# Side-chain swaps in a minibinder for a Streptomyces winged helix-turn-helix regulator

Target sequence: MIDLERLHLDLMWLETALWNTLDTRLRAECDLPITWFLVMRFLVRHPGSRIHDTAQEFGITTGGTSKVVDRIEAAGYCRRRPHPHDRRSAIVELTPDGQDLVSRAVEVCEAELRRQVGSEATDQSLERFAATLGTLRAALSPGGRQASIERGPGAGALDPGE

Starting binder sequence: MKKTAEQLKKELYKALGHDGMINQGLLKMLANADQMSGEEVDRQHDMYSALLKESWKEVQKIWKEWEEAEAAEAAAAQ

Folding the sequences together gives this model.
């Protein structure tokens, strides 16, 4: 019998554990909070993103996203430039230093994840787990029932990008 | 007094819920950052980060105690 209460508790634990473990490592090795890393990772995956696009991804108002981008820009990791067809929006792009930082941070996250799970689980078992998570995520999304059979990108903290 | 596995499970749910509330507080602060200076955003970000770090320590402590209580009760029920 499946204990769904225990499954829910384990998912809450895993999300909390991964957030805090990755944040600790990123701060120690890259001087980078996980929150800033997630924004920068989005920008790598979506070059030329507007501030509005970033705000939608993270569920934050456009104004709140502007303050986050200000912090990253002050550190030299991104730059704003005017959108060529909409003067009220800005395009945000990572600088070469920002790209380098994200690459290092991804390696730090991958190394930490391998440390945490590589001794406890096989690659095959992790692939099955990821497929099951993808199915559940699709089923719980609006309009995303069984029609989305293929595994999407990880939705959890394990993959800082999409 | 030694807590039961059931009592520890309830404490763990509360600790995980509290951790989630702190994380939501961080996101809400970022959503309202327009109303703050960059220095205040930094201060609040540091505050929430510290709260999450302490919350994580509490979660780990309770989870370990809960696992020990479950194992002890399973052995005793044999």
């Amino acid at each position: 019998m499946i204990d769904l209460e225990r499954l829910h508790l384990d998912l809450m634990w895993l999300e909390t554990a991964l957030w805090n473990t990755l944040d600790t490592r990123l701060r120690a090795e890259c001087d980078l909070p996980i929150t800033w890393f997630l924004v920068m990772r989005f920008l790598v995956r979506h070059p030329g993103s507007r501030i509005h696009d970033t705000a939608q991804e993270f569920g934050i108002t456009t104004g709140g996203t502007s303050k986050v981008v200000d912090r990253i820009e002050a550190a030299g990791y991104c730059r704003r430039r005017p959108h060529p067809h909409d003067r009220r929006s800005a395009i945000v792009e990572l600088t070469p230093d920002g790209q380098d930082l994200v690459s290092r941070a991804v390696e730090v996250c991958e190394a930490e994840l391998r440390r945490q799970v590589g001794s406890e689980a096989t690659d095959q078992s992790l692939e099955r787990f990821a497929a099951t998570l993808g199915t559940l995520r699709a089923a719980l999304s609006p309009g995303g029932r069984q029609a989305s059979i293929e595994r999407g990108p990880g939705a959890g903290a394990l993959d800082p990008g999409e | 007094m030694k807590k039961t596995a059931e009592q520890l499970k309830k404490e763990l749910y509360k600790a995980l819920g509290h951790d989630g509330m702190i994380n939501q507080g961080l996101l809400k602060m970022l959503a309202n950052a327009d109303q703050m200076s960059g220095e205040e955003v930094d201060r609040q970000h540091d505050m929430y980060s510290a709260l999450l770090k302490e919350s994580w320590k509490e979660v780990q402590k309770i989870w370990k105690e809960w696992e020990e209580a479950e194992a002890a009760e399973a052995a005793a029920a044999q």

The target is a winged helix-turn-helix transcriptional regulator from Streptomyces, possibly just one domain of it. Much of the site is a helical stretch where target L9, M12, W13 and W19 offer nonpolar surface, flanked by the charged E5, R6, D23 and R27. The site also takes in target P33, T35 and W36, a loop carrying I60 and T61, and the helix after it, from G63 to R71.

The binder has 78 residues and two helices. Each mutant is compared with the reference, meaning the best design so far, and residues are the binder's unless assigned to the target. All structures and binding changes here are a computational model's predictions, not experimental observations.

## 1. W56M

W56M ranks worse than the starting design. The swap replaces a broad aromatic ring in helix 2 with a slimmer, flexible chain. It may give up packing surface, but neither design is placed reliably on the target, so no particular contact can be blamed.

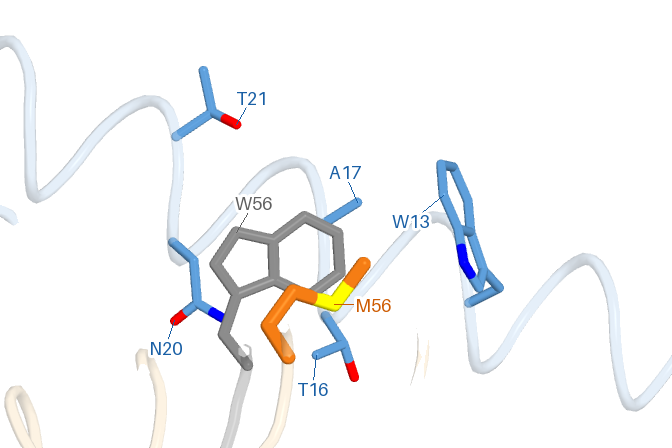
W56M near target W13, T16, A17 and N20, with the old side chain in gray, the new one in orange and target residues in blue. Here and below, any dashes link polar atoms that lie close in one sampled model; the text counts only contacts that most of the models share.

## 2. L26F+H45R

The calculation disfavors L26F+H45R. Helix 1 gains an aromatic ring and helix 2 a long, positively charged side chain. The binding geometry is uncertain both before and after, and the effects of the two swaps cannot be separated.

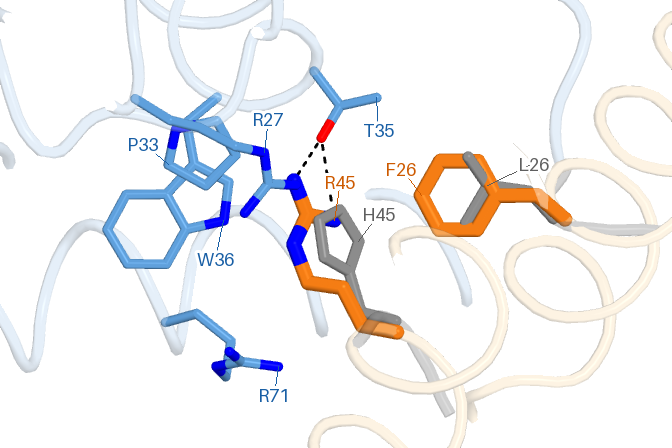
L26F+H45R, shown with target R27, P33, T35, W36 and R71.

## 3. L30K

With L30K, computed binding goes down. Putting a charge in place of this helix 1 leucine would be costly if the position needs to be buried. That remains an inference, since the complex still has no well-defined arrangement.

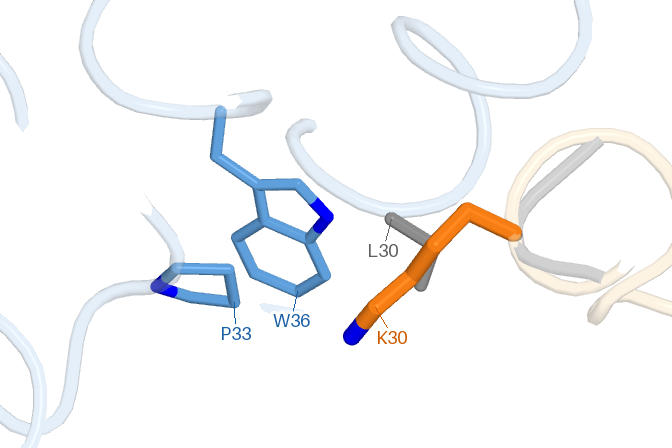
L30K near target P33 and W36, with the old binder laid onto the new pose.

## 4. A31S

A31S is strongly favored by the calculation. Unlike the starting design, the mutant takes a definite position on the target. S31, in helix 1, rests against target T61 and hydrogen-bonds with it, through both its own backbone and that of the threonine.

Serine adds only a hydroxyl to alanine. Loops often leave backbone groups free to pair, so a small polar side chain plausibly helps fix the binder against this one. The mutant becomes the reference.

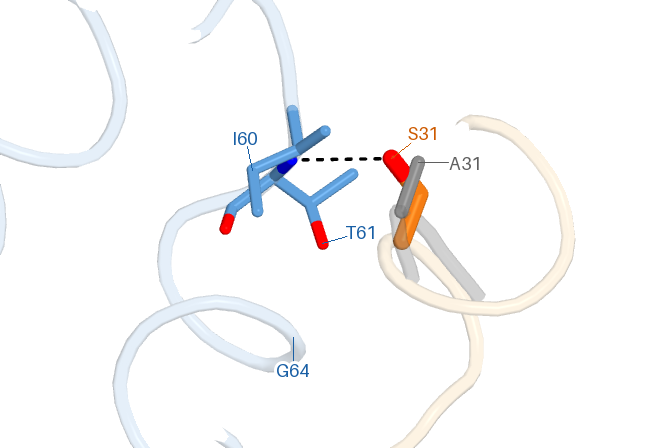
A31S beside target I60, T61 and G64.

## 5. S31M+A33Y

S31M+A33Y ranks far worse than the reference. Before the swaps, S31 bonds to target T61 and A33 lies against target K67; afterward, the model cannot place the binder with any certainty. Methionine lacks the serine hydroxyl, and both new side chains are much larger. Lost hydrogen bonding, crowding or both could be responsible.

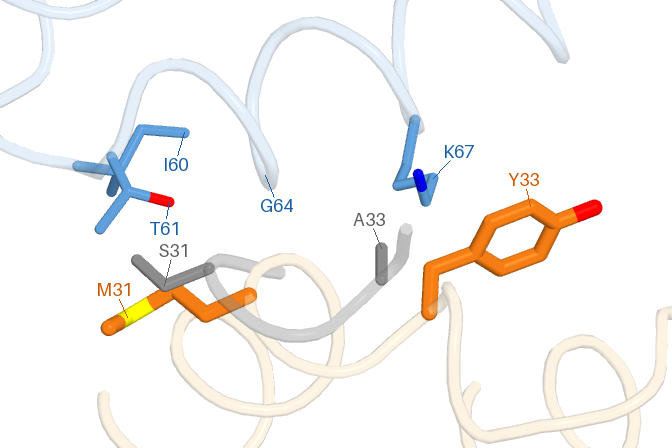
S31M+A33Y with target I60, T61, G64 and K67.

## 6. D34Q+H45F

Computed binding drops sharply for D34Q+H45F. In helix 1, Q34 keeps the contact that D34 makes with target G63. The change in helix 2 is greater: H45 sits against target P33 and W36 and hydrogen-bonds to target T35, whereas F45 only grazes target T35 and V68.

Other contacts shift too. Y13 leaves target M12, L30 leaves target W36, and S31 loses its bond to the backbone of target T61. D19 comes close to the like-charged target E15, although S49 gains a hydrogen bond to target D23. This suggests a displaced binder, but the pair does not show which swap moves it.

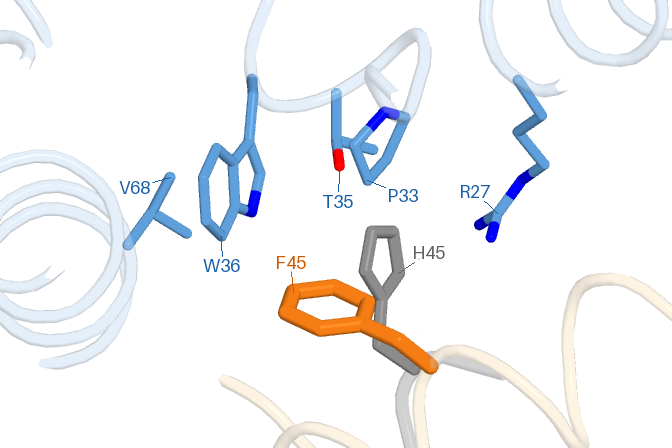
The H45F swap among target R27, P33, T35, W36 and V68.

## 7. S31T+L52I

S31T+L52I is computed to be highly unfavorable. The reference has S31 bonded to target T61 and L52, in helix 2, against target W19, while the mutant has no dependable placement. Threonine keeps a hydroxyl and isoleucine stays nonpolar, but both branch next to the backbone, which can hinder a close fit and suits a helix less well. This mutant alone cannot say which matters.

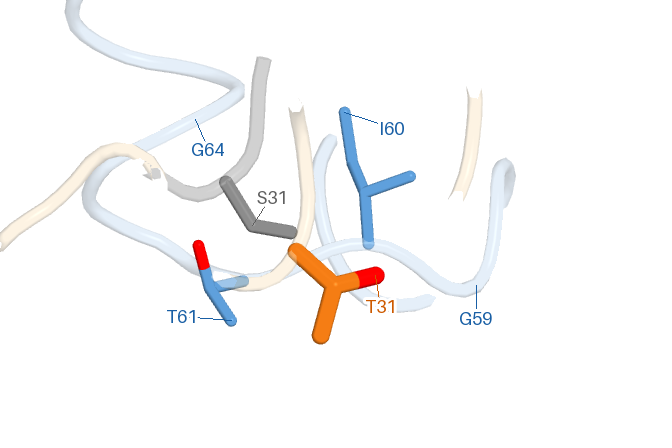
The S31T swap next to target G59, I60, T61 and G64.

## 8. E70Y

E70Y leaves computed binding about the same. Position 70 lies late in helix 2, where glutamate and tyrosine alike only brush target R6. A like-charge approach between K53 and target R27 disappears without evident benefit. The position seems too peripheral to matter much, and the reference keeps E70.

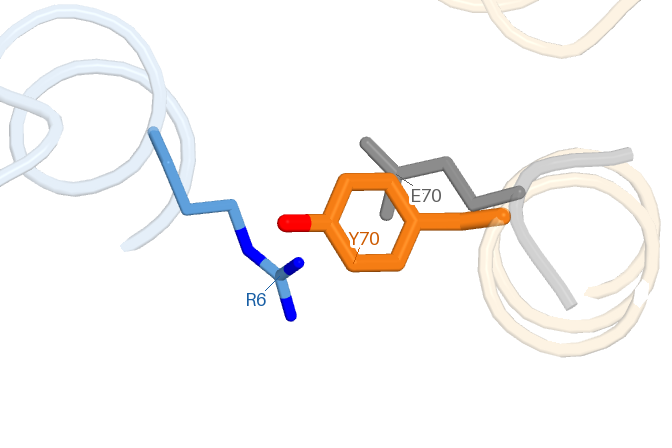
E70Y and target R6.

## 9. L52I

On its own, L52I ranks about level with the reference. Leucine's packing against target W19 gives way to light contact with target W19 and N20, and the swap is not kept. Its tolerance points to S31T as the likely problem in mutant 7. A hydroxyl at position 31 is apparently not enough, perhaps because threonine's extra methyl has no room beside the target loop.

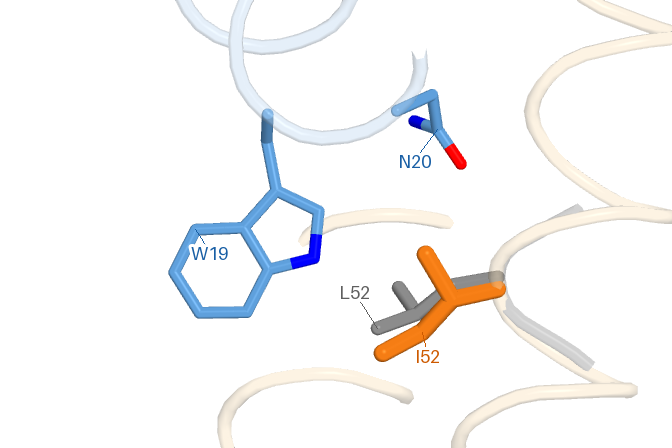
L52I beside target W19 and N20.

## 10. A33D

The calculation strongly disfavors A33D. Alanine in helix 1 fits against target K67, and with aspartate the binder has no settled position. An acid near a lysine might seem attractive, but a salt bridge needs the charged ends to meet. The carboxylate may instead be forced into a tight space where it sheds water without finding a partner.

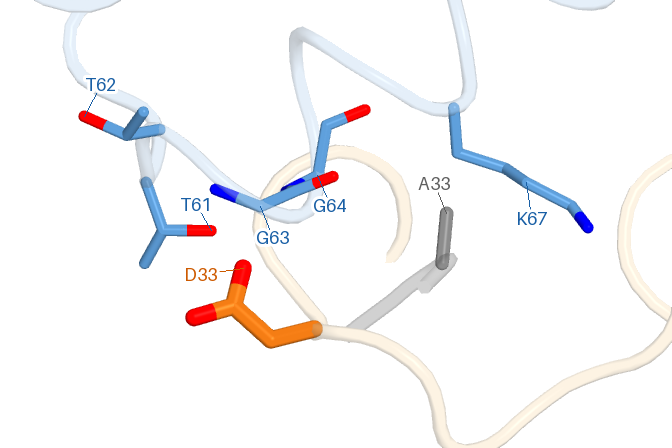
A33D laid onto the earlier design's pose, with target T61, T62, G63, G64 and K67.

## 11. H45F

H45F alone ranks far worse. Histidine contacts target P33, T35 and W36, while the phenylalanine mutant cannot be docked reliably. This swap is therefore enough to produce a large loss like that of mutant 6, without D34Q. The larger rigid ring may fit this patch poorly. It also cannot hydrogen-bond to target T35, though the comparison does not separate shape from polarity.

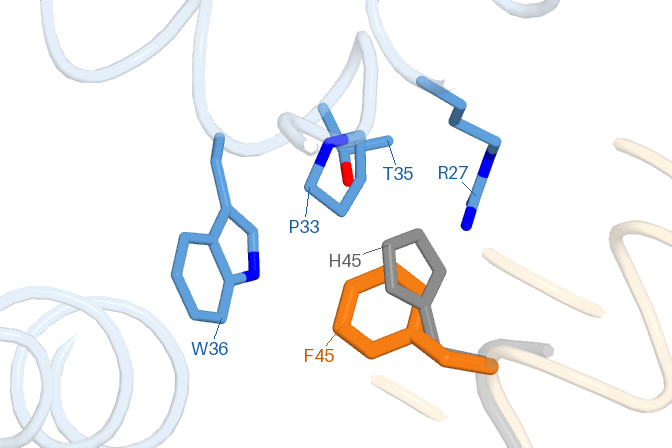
H45F with target R27, P33, T35 and W36.

## 12. L16F

With L16F, computed binding goes up. Leucine at this helix 1 position reaches only target M12, whereas phenylalanine lies against target L9, M12 and W13. Nearby, Y13 gains a hydrogen bond to target E5.

Those nonpolar target residues form a patch across neighboring helical turns, and a broad ring probably covers it more fully than leucine does. The reference now carries L16F+A31S.

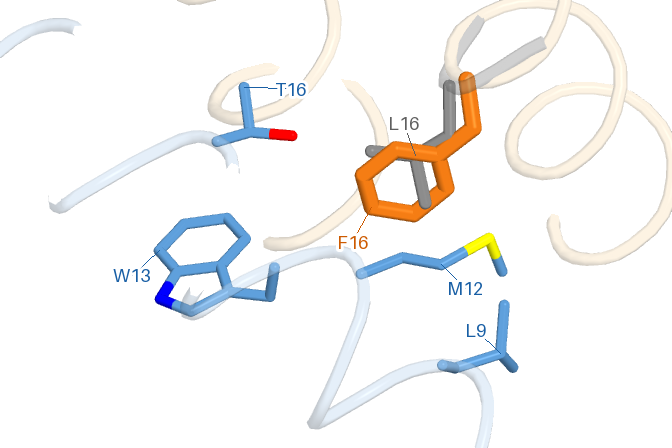
L16F alongside target L9, M12, W13 and T16.

## 13. D34F+L52K

D34F+L52K is heavily disfavored by the calculation. In the current reference, D34 meets target G63 and L52 only skims target W19 and N20. The mutant's position on the target is unresolved. A bulky ring may crowd the target backbone at the glycine, or lysine may be unwelcome beside the tryptophan, but neither swap is tested alone.

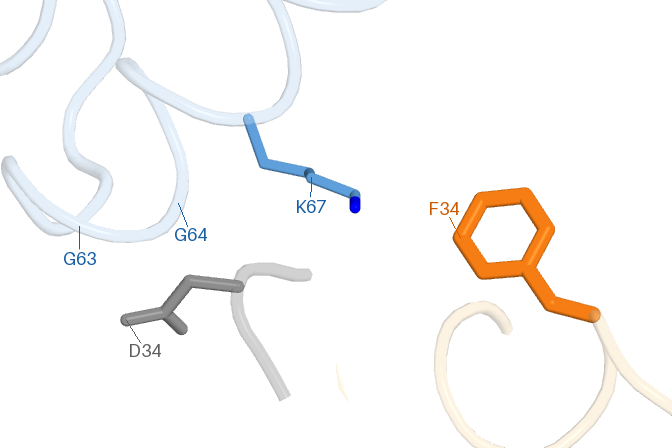
The D34F swap laid onto the earlier design's pose, near target G63, G64 and K67.

## 14. L12F+V41I

Computed binding falls steeply with L12F+V41I. In the reference, L12 in helix 1 touches target L9, and V41 in helix 2 touches target K67. Both swaps enlarge a side chain already in contact, so overpacking is possible at either end of the site. The mutant yields no trustworthy complex in which to check this.

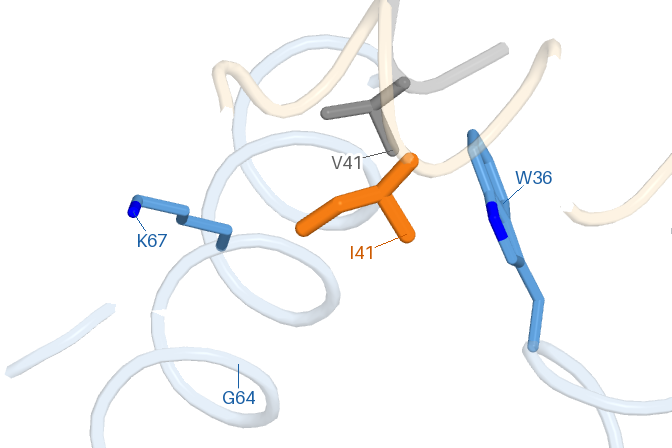
The V41I swap with target W36, G64 and K67.

## 15. L52Q

L52Q is computed to be roughly neutral. Where leucine makes only glancing contact with target W19 and N20, glutamine lies against the tryptophan and hydrogen-bonds to it. The added bond may simply repay the cost of taking an amide out of water. L52 stays in the reference.

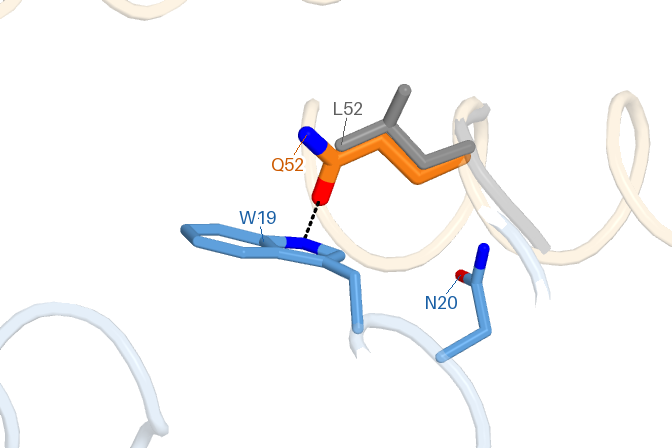
L52Q next to target W19 and N20.

## 16. L30F

L30F makes little difference to the ranking. Leucine contacts target W36 and I60; phenylalanine keeps target I60 and trades the tryptophan for target T35 and V68. This looks like an even exchange of packing, and it is not carried forward. Taken with L30K, it suggests that nonpolar character matters more here than exact shape.

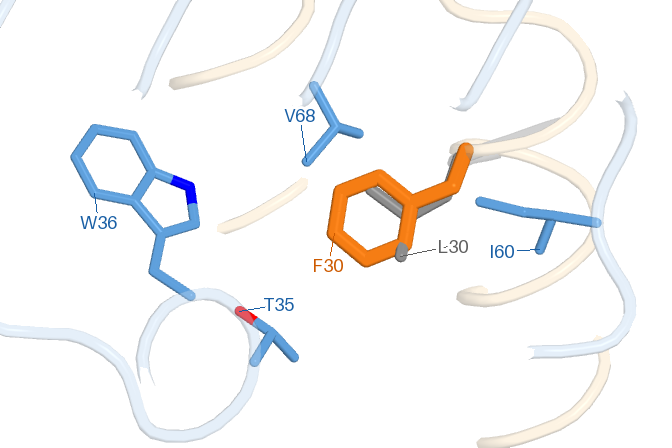
L30F among target T35, W36, I60 and V68.

## 17. H45I+V59I

The calculation favors H45I+V59I. Histidine touches target P33, T35 and W36 and hydrogen-bonds to the threonine, while I45 keeps only the proline contact. Farther along helix 2, I59 lies against target W13 as valine does. Between them, S49 switches its hydrogen bond from target R27 to target D23, and K53 gains a backbone hydrogen bond to target N20.

The longer side chain at 59 may cover the tryptophan better, or the change at 45 may let the helix settle differently; neither can be credited alone. The bond to target T35 is evidently dispensable here, which makes ring size or shape the likelier problem with H45F. Both swaps join the reference.

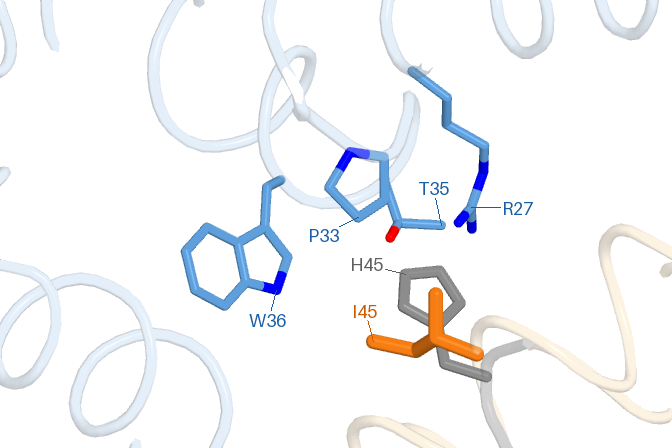
The H45I swap near target R27, P33, T35 and W36.

## 18. D34G

Computed binding is essentially unchanged by D34G. Aspartate rests on target G63, while glycine makes only faint contact with target G63, G64 and K67. Since removing the side chain costs so little, its charge and packing appear to add little overall. The reference keeps D34.

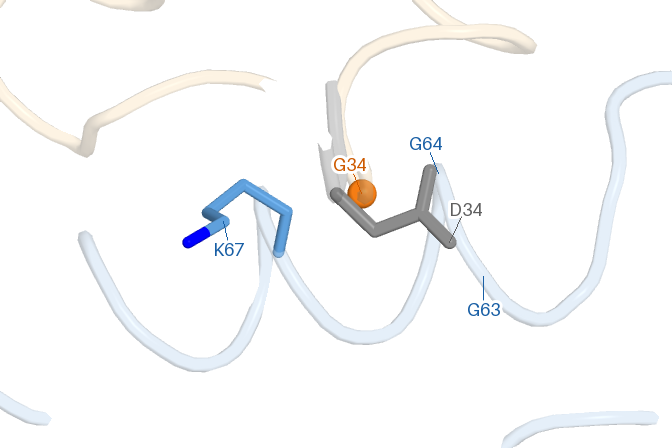
D34G beside target G63, G64 and K67.

## The best-ranked design

The best design is mutant 17, which carries L16F+A31S+H45I+V59I. It ranks far better than the start, and its predicted interface is well defined.

Final binder sequence: MKKTAEQLKKELYKAFGHDGMINQGLLKMLSNADQMSGEEVDRQIDMYSALLKESWKEIQKIWKEWEEAEAAEAAAAQ

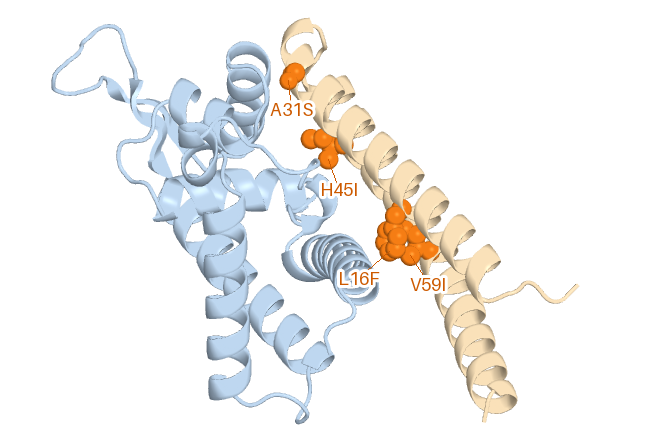
The whole final complex, with the target in pale blue, the binder in pale orange and the side chains that differ from the start as orange spheres.

## What this target wants from a binder

The predictions favor small side chains where helix 1 meets the target loop and the helix after it. Serine at 31, hydrogen-bonded to target T61, gives the largest computed gain, and alanine at 33 suits the contact with target K67. Nearby, L27 and L30 supply nonpolar cover for target I60.

On the target's nonpolar helical face, the predictions favor broad hydrophobic side chains. F16 spans target L9, M12 and W13, while W56, I59 and W63 also gather around that tryptophan. L26 and L52 meet target W19. Against target P33, isoleucine at 45 is favored when paired with I59.

Modelled salt bridges border this packing: K9 with target E5, E67 with target R6, K53 with target D23, D46 with target R27 and D42 with target R71. None is tested by a swap of its own.

The calculation argues against aspartate at 33, phenylalanine at 45 and probably anything larger than serine at 31. In the starting design, it also disfavors lysine at 30 and methionine at 56. Positions 34, 52 and 70 tolerate the single swaps tried but gain nothing from them, even when a new hydrogen bond forms.